Target, a TatD family hydrolase from Gammaproteobacteria: MSIDMHCHLDLYPRPDLVAEESKRRGTYILSVTTTPKAWHGTSLLAKESQRIRTALGLHPQIAHQRSHELDLFDSLLSETKYVREIGLDGGQGFKEHWDIQLKVFRHILNSVNRA

Starting design, a 67-residue minibinder: QKEKVQVEIFFVRNLKNGKIVVYAFVNFDDDNAKEFLEKLFDVLKEVSNDDDDDDFLEFFEKIKLIQ

Predicted starting complex, target first:
Amino acid sequence: MSIDMHCHLDLYPRPDLVAEESKRRGTYILSVTTTPKAWHGTSLLAKESQRIRTALGLHPQIAHQRSHELDLFDSLLSETKYVREIGLDGGQGFKEHWDIQLKVFRHILNSVNRA
Amino acid sequence: QKEKVQVEIFFVRNLKNGKIVVYAFVNFDDDNAKEFLEKLFDVLKEVSNDDDDDDFLEFFEKIKLIQ
């Protein structure tokens, strides 16, 4: 048995083949999202698989562009047991948005704590 | 070579509908990593003190230095 904790299922050309391979190999997959708006479509790609779970995320590299999706994030929390990808990225090109990344990160953690 | 700091953080929260697992990462790539980690820890302490923080996993997994 193995577990893949970081799969962007919506980026695969044949997500149905990914699901078939996971069943054949006995692999469990955590399919991650970068924005809350991607949740529904990404979840549908894994609809028929018992081994794939879809995680709700708002990636720190896009937090400055997508912080308006936080209300949607909160409304989707009841539909998943997993939150990924979230966090803080101080790398080159992203540290200038650190304040809004912290704001988004704090919001998400508080939302998870209250849910 | 410049030091990089990566931290992976796992939360498990008991909810009405079961547990929720949160996977977060924090990435730093320069000598200011200590200051940024302190701000991260301040946020984590703020969140954990709202209610019963016994339900959270350890907030600090490992700090990895990546070159």

The site comprises an extended stretch of the target, Lys81 to Gly91, the loop residue Lys95, and a helical face running from Trp98 toward Ala115. All structures and effects here are computed, by comparing predicted interfaces, and none is measured. Each mutant carries swaps in the incumbent, the best binder design so far.

## Mutant 1

Lys19Arg + Asn27Gln + Phe28Met alters the second strand of the starting design, which has no reliable placement on the target. Predicted binding is essentially unchanged, and the swaps are dropped. Binder Gln27 does pair its backbone with target Leu88 and Gly90 and hydrogen-bonds to Asp89, while the other two only graze the target. These contacts bring no evident gain.

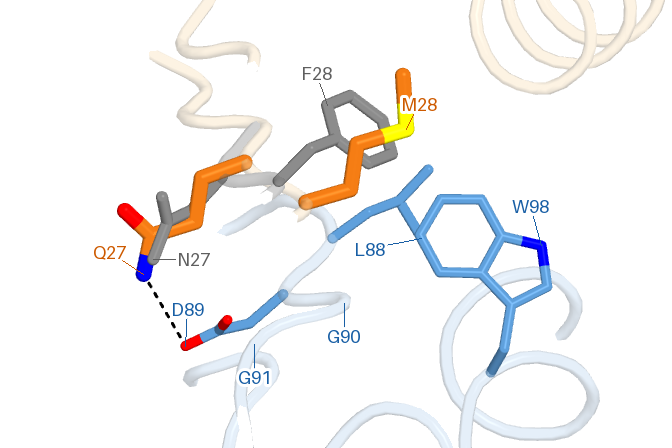
Asn27Gln + Phe28Met near target Leu88, Asp89 and Gly90, with old side chains gray, new ones orange and target residues blue. In every panel, a dashed line is a polar contact in that particular model; the text counts only contacts that most of the models share.

## Mutant 2

Tyr23Gly removes a ring from the same strand, again with no established contacts to lose. The model sees little difference, so the starting design stays. Gly23 hydrogen-bonds to target Val83 through the backbone, which requires no side chain.

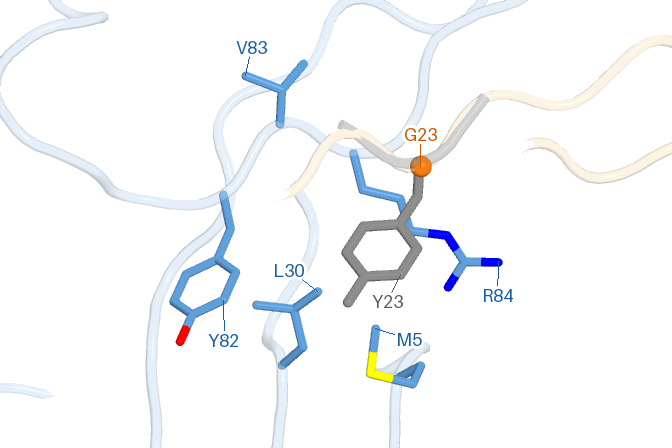
Tyr23Gly near target Tyr82, Val83 and Arg84.

## Mutant 3

Asn27Ser + Phe28Val + Glu46Tyr changes two strand residues and one in the binder's helix, none with known partners. This mutant is expected to be a weaker binder. It also lacks a reliable placement, so contacts cannot explain the decline.

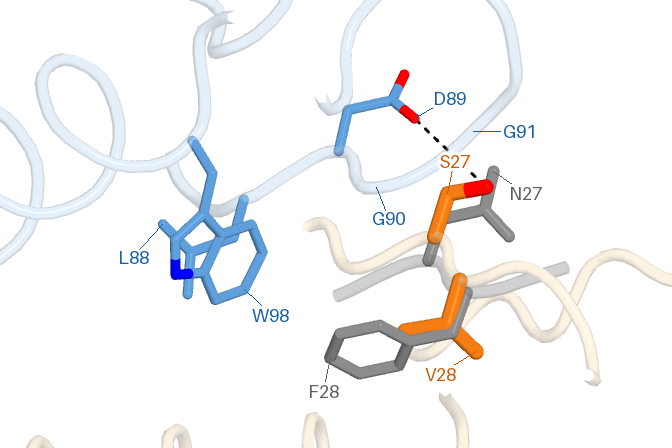
Asn27Ser + Phe28Val near target Leu88, Gly90 and Trp98.

## Mutant 4

Asn32Asp + Asp51Pro changes the helix and a loop of the still unplaced binder. The pair is predicted to boost binding, and the mutant becomes the incumbent. Asp32 forms a salt bridge with target Lys95, whereas Pro51 makes no lasting contact. The charge pair may help position the helix, though proline could also contribute by stiffening the loop.

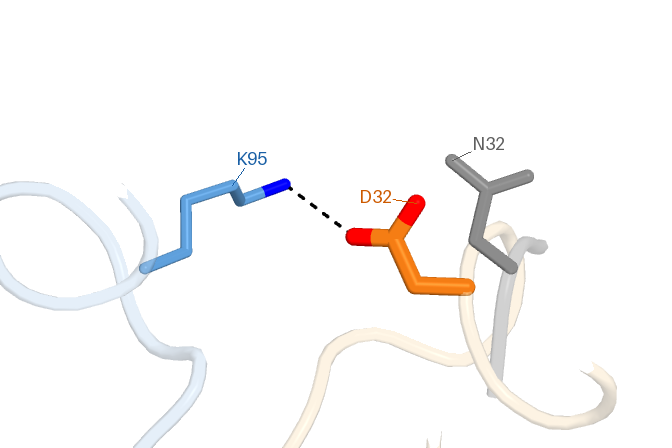
Asn32Asp beside target Lys95.

## Mutant 5

Lys4Arg replaces a first-strand residue that has no regular partner on the target. Expected binding holds level, and lysine stays. Arg4 only brushes target Asp89 and Gly91, probably too lightly to matter.

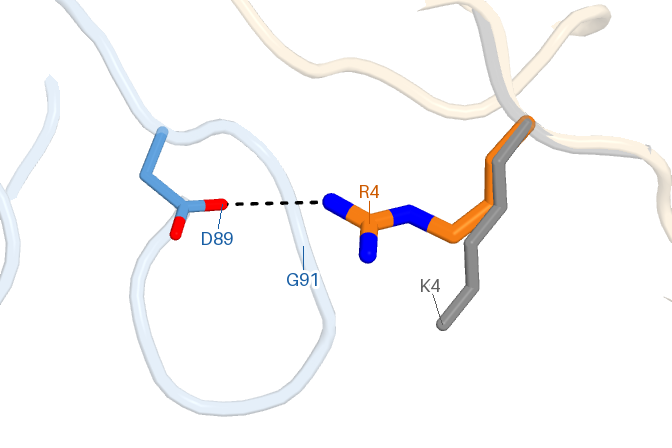
Lys4Arg near target Asp89 and Gly91.

## Mutant 6

Leu15Ile + Tyr23Phe alters a loop leucine resting on target Ala115 and a tyrosine that pairs with target Val83 and lies against Arg84. The mutant is about as likely to bind, by the model, and is set aside. The binder shifts: Phe23 meets target Ile86 and Phe105, and binder Asn17 bonds to the target backbone, but binder Phe11, Arg13 and Ile15 lose contacts. Gains and losses seem to cancel.

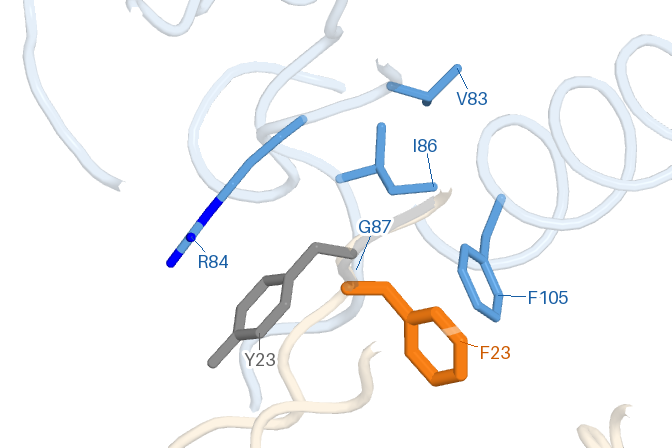
Tyr23Phe among target Arg84, Ile86 and Phe105.

## Mutant 7

Phe28Leu + Glu46Gln replaces a ring that grazes target Gly90 and a helix glutamate salt-bridged to target Arg106. The swaps are predicted to diminish binding sharply, and no dependable placement remains. Neutral glutamine cannot keep the salt bridge, a plausible cause, although losing the ring may matter too.

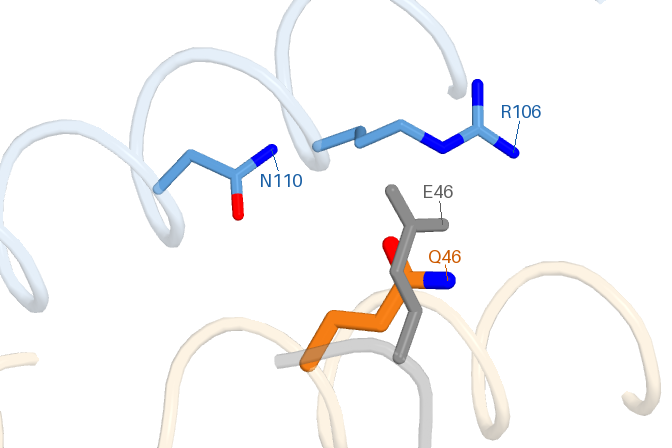
Glu46Gln, laid onto the earlier design's pose, with target Arg106 and Asn110.

## Mutant 8

Phe25Leu shrinks a second-strand residue that leans on target His59 and Pro60 while its backbone pairs with target Ile86 and Leu88. The result is expected to be a stronger binder and is carried forward. Leu25 keeps the backbone bonds without the ring's contacts. Binder Phe28 now reaches target Trp98, while binder Val43 leaves target Phe105. A smaller side chain may let the strand settle more comfortably.

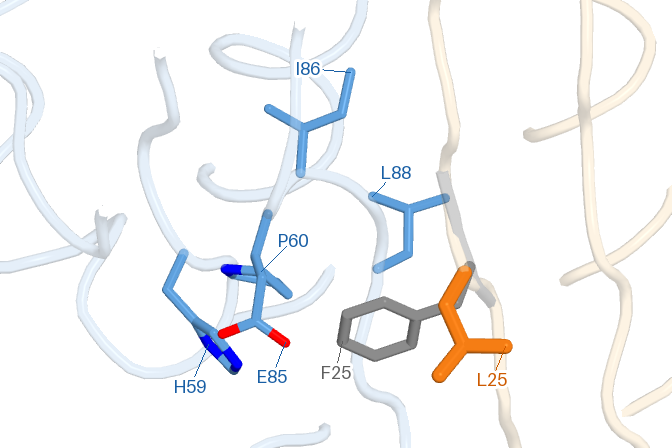
Phe25Leu with target His59, Pro60, Ile86 and Leu88.

## Mutant 9

In Val12Ile + Val21Leu + Lys39Asp, the first valine has no steady partner, and the second pairs with target Lys81 and Val83 and touches Tyr82. The lysine forms a salt bridge with target Asp99 and touches Leu102. By the model, this mutant is more likely to bind, and it takes over as incumbent.

Ile12 and Leu21 behave like their predecessors. Asp39 hydrogen-bonds to target Trp98 and nestles against it and Leu102. Binder Val43 regains target Phe105, while binder Asn27 loses target Asp89. A short acceptor for the tryptophan's ring NH may suit this spot better than a long lysine, but no swap is tested alone.

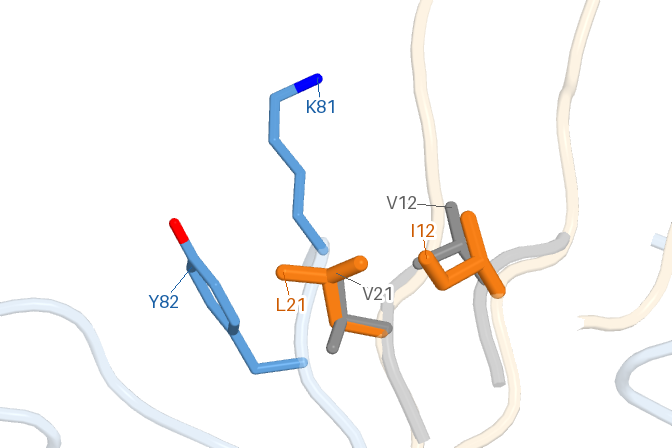
Val21Leu + Val12Ile with target Lys81 and Tyr82.

## Mutant 10

Ala24Val + Leu25Val + Leu57Lys changes an alanine tucked against target Ile86 and Phe105, its backbone-paired neighbor, and a loop leucine skimming target Asn113. Predicted binding falls. Both valines keep the existing contacts and Lys57 has none, but binder Val22 loses target Ile86 as nearby contacts rearrange. Adjacent branched side chains may seat the strand less well.

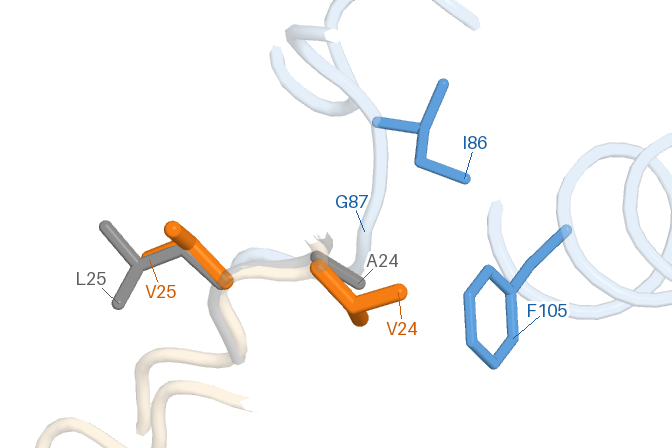
Ala24Val + Leu25Val with target Ile86, Gly87 and Phe105.

## Mutant 11

Arg13Met + Asp29Asn + Leu57Val replaces an arginine bonded to the backbone of target Val112 and Asn113, an aspartate salt-bridged to target Lys95, and the same loop leucine. A much weaker binder is expected, one the model cannot place with confidence. Removing polar anchors at both ends of the site is the likely reason.

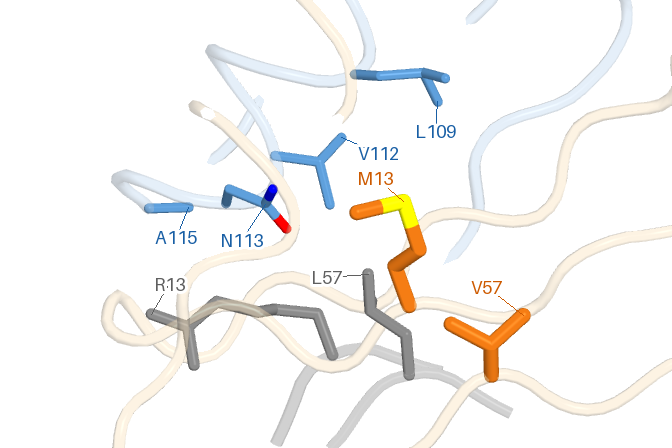
Arg13Met + Leu57Val, laid onto the earlier design's pose, with target Val112, Asn113 and Ala115.

## Mutant 12

Leu25His + Val26Met + Leu57Ile changes the leucine paired with target Ile86 and Leu88, a valine resting on that Leu88, and the loop residue near target Asn113. Binding becomes far less likely, by the model, and the placement turns uncertain. A polar ring and a longer side chain may disturb the center of the paired strand.

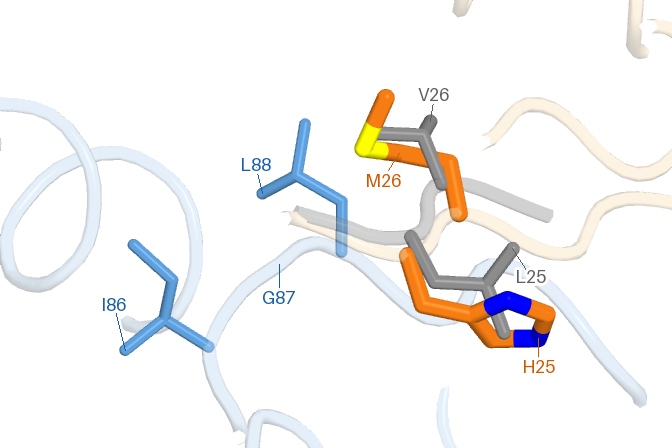
Leu25His + Val26Met with target Ile86, Gly87 and Leu88.

## Mutant 13

Val22Ile + Phe59Tyr enlarges a valine fitted among target Val83, Ile86 and Val112, and alters a third-strand residue outside the interface. The predicted loss of binding is large. Ile22 instead pairs with the backbone of target Val83 and touches Arg84, while Tyr59 finds no partner. Binder Phe28 loses target Trp98, and binder Val43 loses target Leu102. The hollow may be too tight for an extra carbon, displacing the strand.

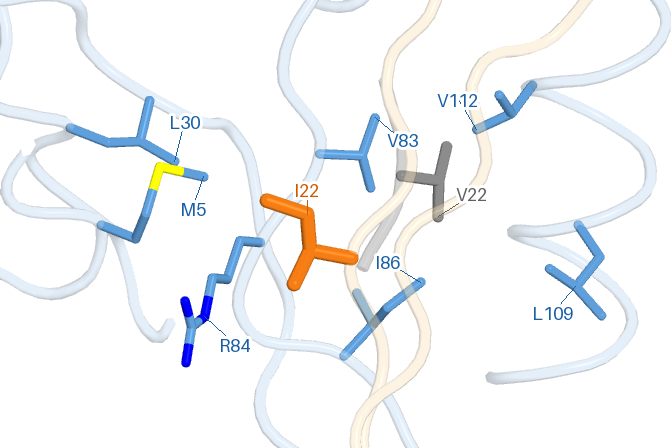
Val22Ile among target Val83, Arg84, Ile86 and Val112.

## Mutant 14

Lys19Asn + Val47His changes a lysine grazing target Lys81 and a helix valine that contacts target Leu109 and bonds through its backbone to Asn113. This is expected to be a far weaker binder. Asn19 remains peripheral. His47 still touches target Leu109 and hydrogen-bonds to Asn110, but binder Glu46 loses its own bond to that asparagine. Histidine may be too bulky and polar here.

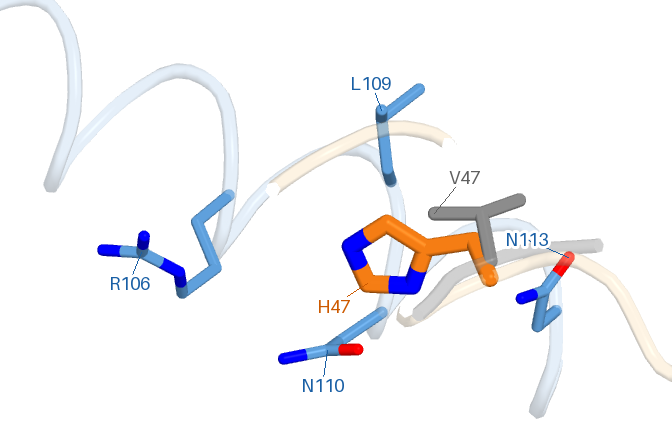
Val47His with target Leu109, Asn110 and Asn113.

## Mutant 15

Ala24Lys + Val47Thr revisits the alanine facing target Ile86 and Phe105 and the valine on target Leu109. Together they are predicted to diminish binding greatly, leaving no trustworthy pose. Both put polar groups against hydrophobic surface, and burying a long, charged lysine is probably especially costly.

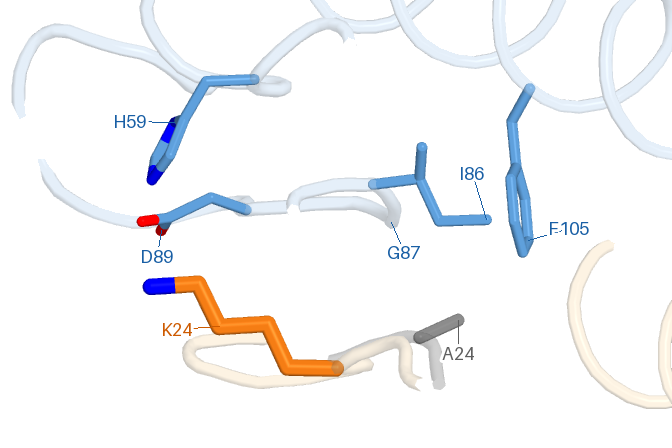
Ala24Lys with target Ile86, Gly87 and Phe105.

## Mutant 16

Lys19Arg + Phe36Tyr + Asp50Asn alters a helix ring lying against target Lys95 and Trp98, plus two residues that lightly touch target Lys81 and Asn113. The model makes this mutant much less likely to bind. Tyr36 keeps only target Trp98, Asn50 loses contact, and Arg19 stays marginal. Binder Glu46 also loses its bond to target Asn110. The added hydroxyl may fit poorly, but these modest changes do not fully explain the drop.

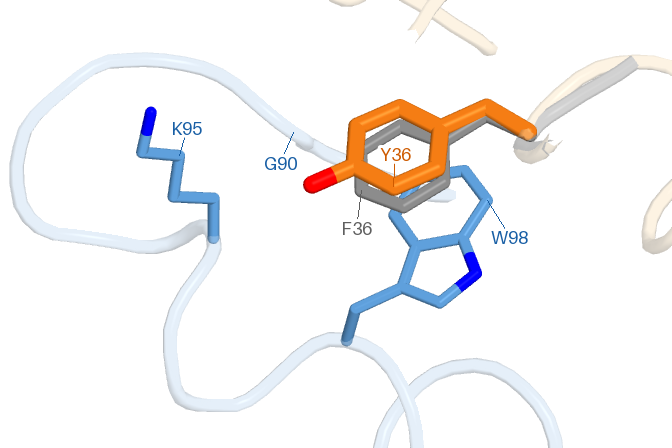
Phe36Tyr with target Gly90, Lys95 and Trp98.

## Mutant 17

Leu15Ser + Phe59Tyr + Glu61Ile replaces the loop leucine on target Ala115 and two third-strand residues without target partners. The combination is predicted to boost binding and becomes the incumbent. Ser15 merely brushes target Ala115 and the others remain uninvolved, so contacts do not explain the gain. Tolerance of Tyr59 here suggests that Val22Ile caused the trouble in mutant 13.

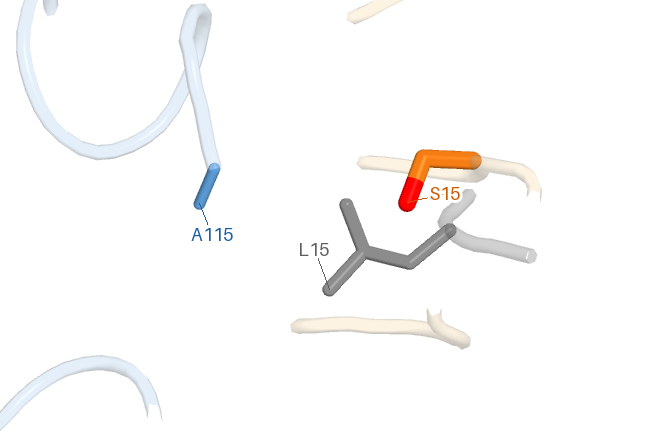
Leu15Ser beside target Ala115.

## Mutant 18

Asn14Lys + Lys19Glu changes the charge of one residue with no lasting contact and another at the edge of target Lys81. Predicted binding scarcely moves, and the incumbent stands. Contacts stay as they were, with Glu19 apparently too loosely placed to profit from the opposite charge.

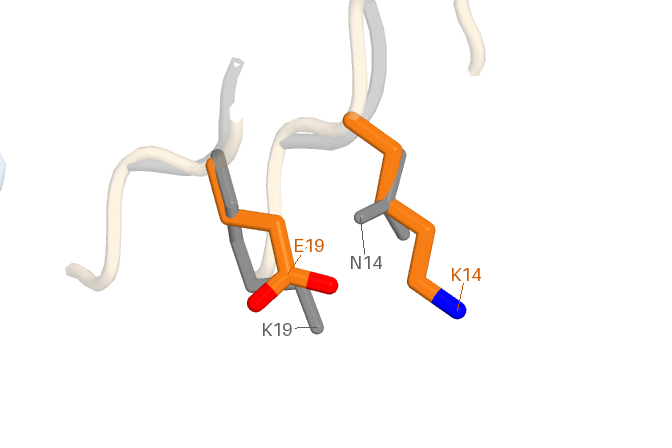
Lys19Glu + Asn14Lys, with no target residue close enough to be drawn.

## Mutant 19

Asp29Trp + Val47Thr replaces the aspartate bridging to target Lys95 and the valine against target Leu109. A far weaker binder is expected, with no reliable placement. Either the lost charge pair or the polar threonine could be responsible. Both positions figure in earlier large losses, but never alone.

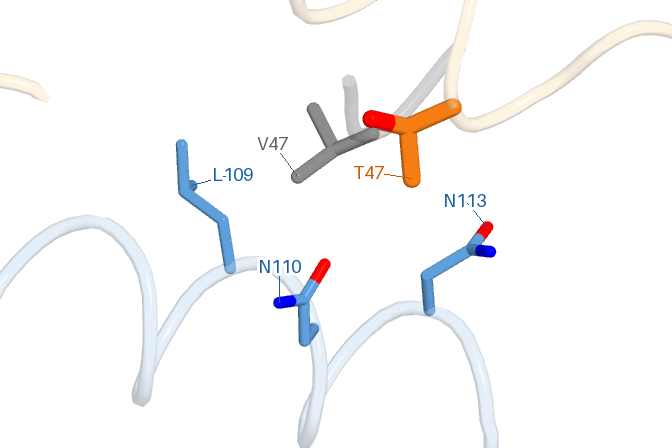
Val47Thr with target Leu109, Asn110 and Asn113.

## The resulting design

Mutant 17 is the best overall and is expected to be a much stronger binder than the start, with a confidently predicted interface. It carries Val12Ile + Leu15Ser + Val21Leu + Phe25Leu + Asn32Asp + Lys39Asp + Asp51Pro + Phe59Tyr + Glu61Ile.

Final sequence: QKEKVQVEIFFIRNSKNGKILVYALVNFDDDDAKEFLEDLFDVLKEVSNDPDDDDFLEYFIKIKLIQ

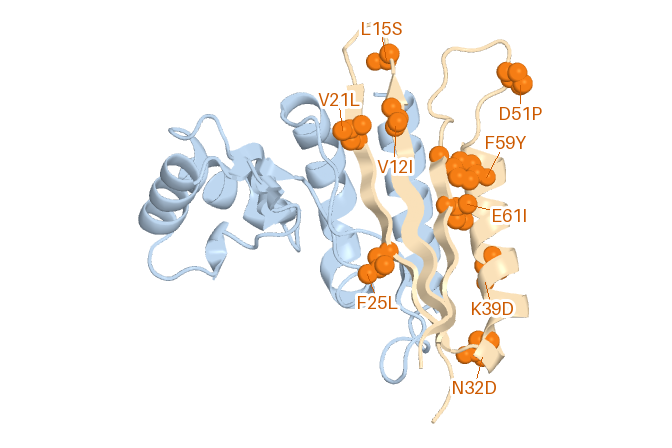
The final complex, with the target pale blue, the binder pale orange and side chains that differ from the start as orange spheres.

The predictions favor a binder strand, positions 21 to 27, that pairs its backbone with the target between Lys81 and Gly90. Small hydrophobic residues suit binder positions 22 and 24, against target Ile86, and leucine is preferred to phenylalanine at 25.

They also favor hydrophobic cover for the target's helical face: binder Phe28 and Phe36 on target Trp98, binder Leu40 and Val43 on target Phe105, and binder Phe11 and Val47 on target Leu109. Polar anchors surround this core. Binder Asp29 and Asp32 meet target Lys95, binder Asp39 meets target Trp98, binder Glu46 meets target Arg106 and Asn110, and binder Arg13 bonds to the target's backbone at the helix end.

The cautions come from combined swaps and so remain inferences: avoid extra bulk at binder positions 22 and 24, polar groups at 24, 25, 36 and 47, and loss of charge at 13, 29 and 46.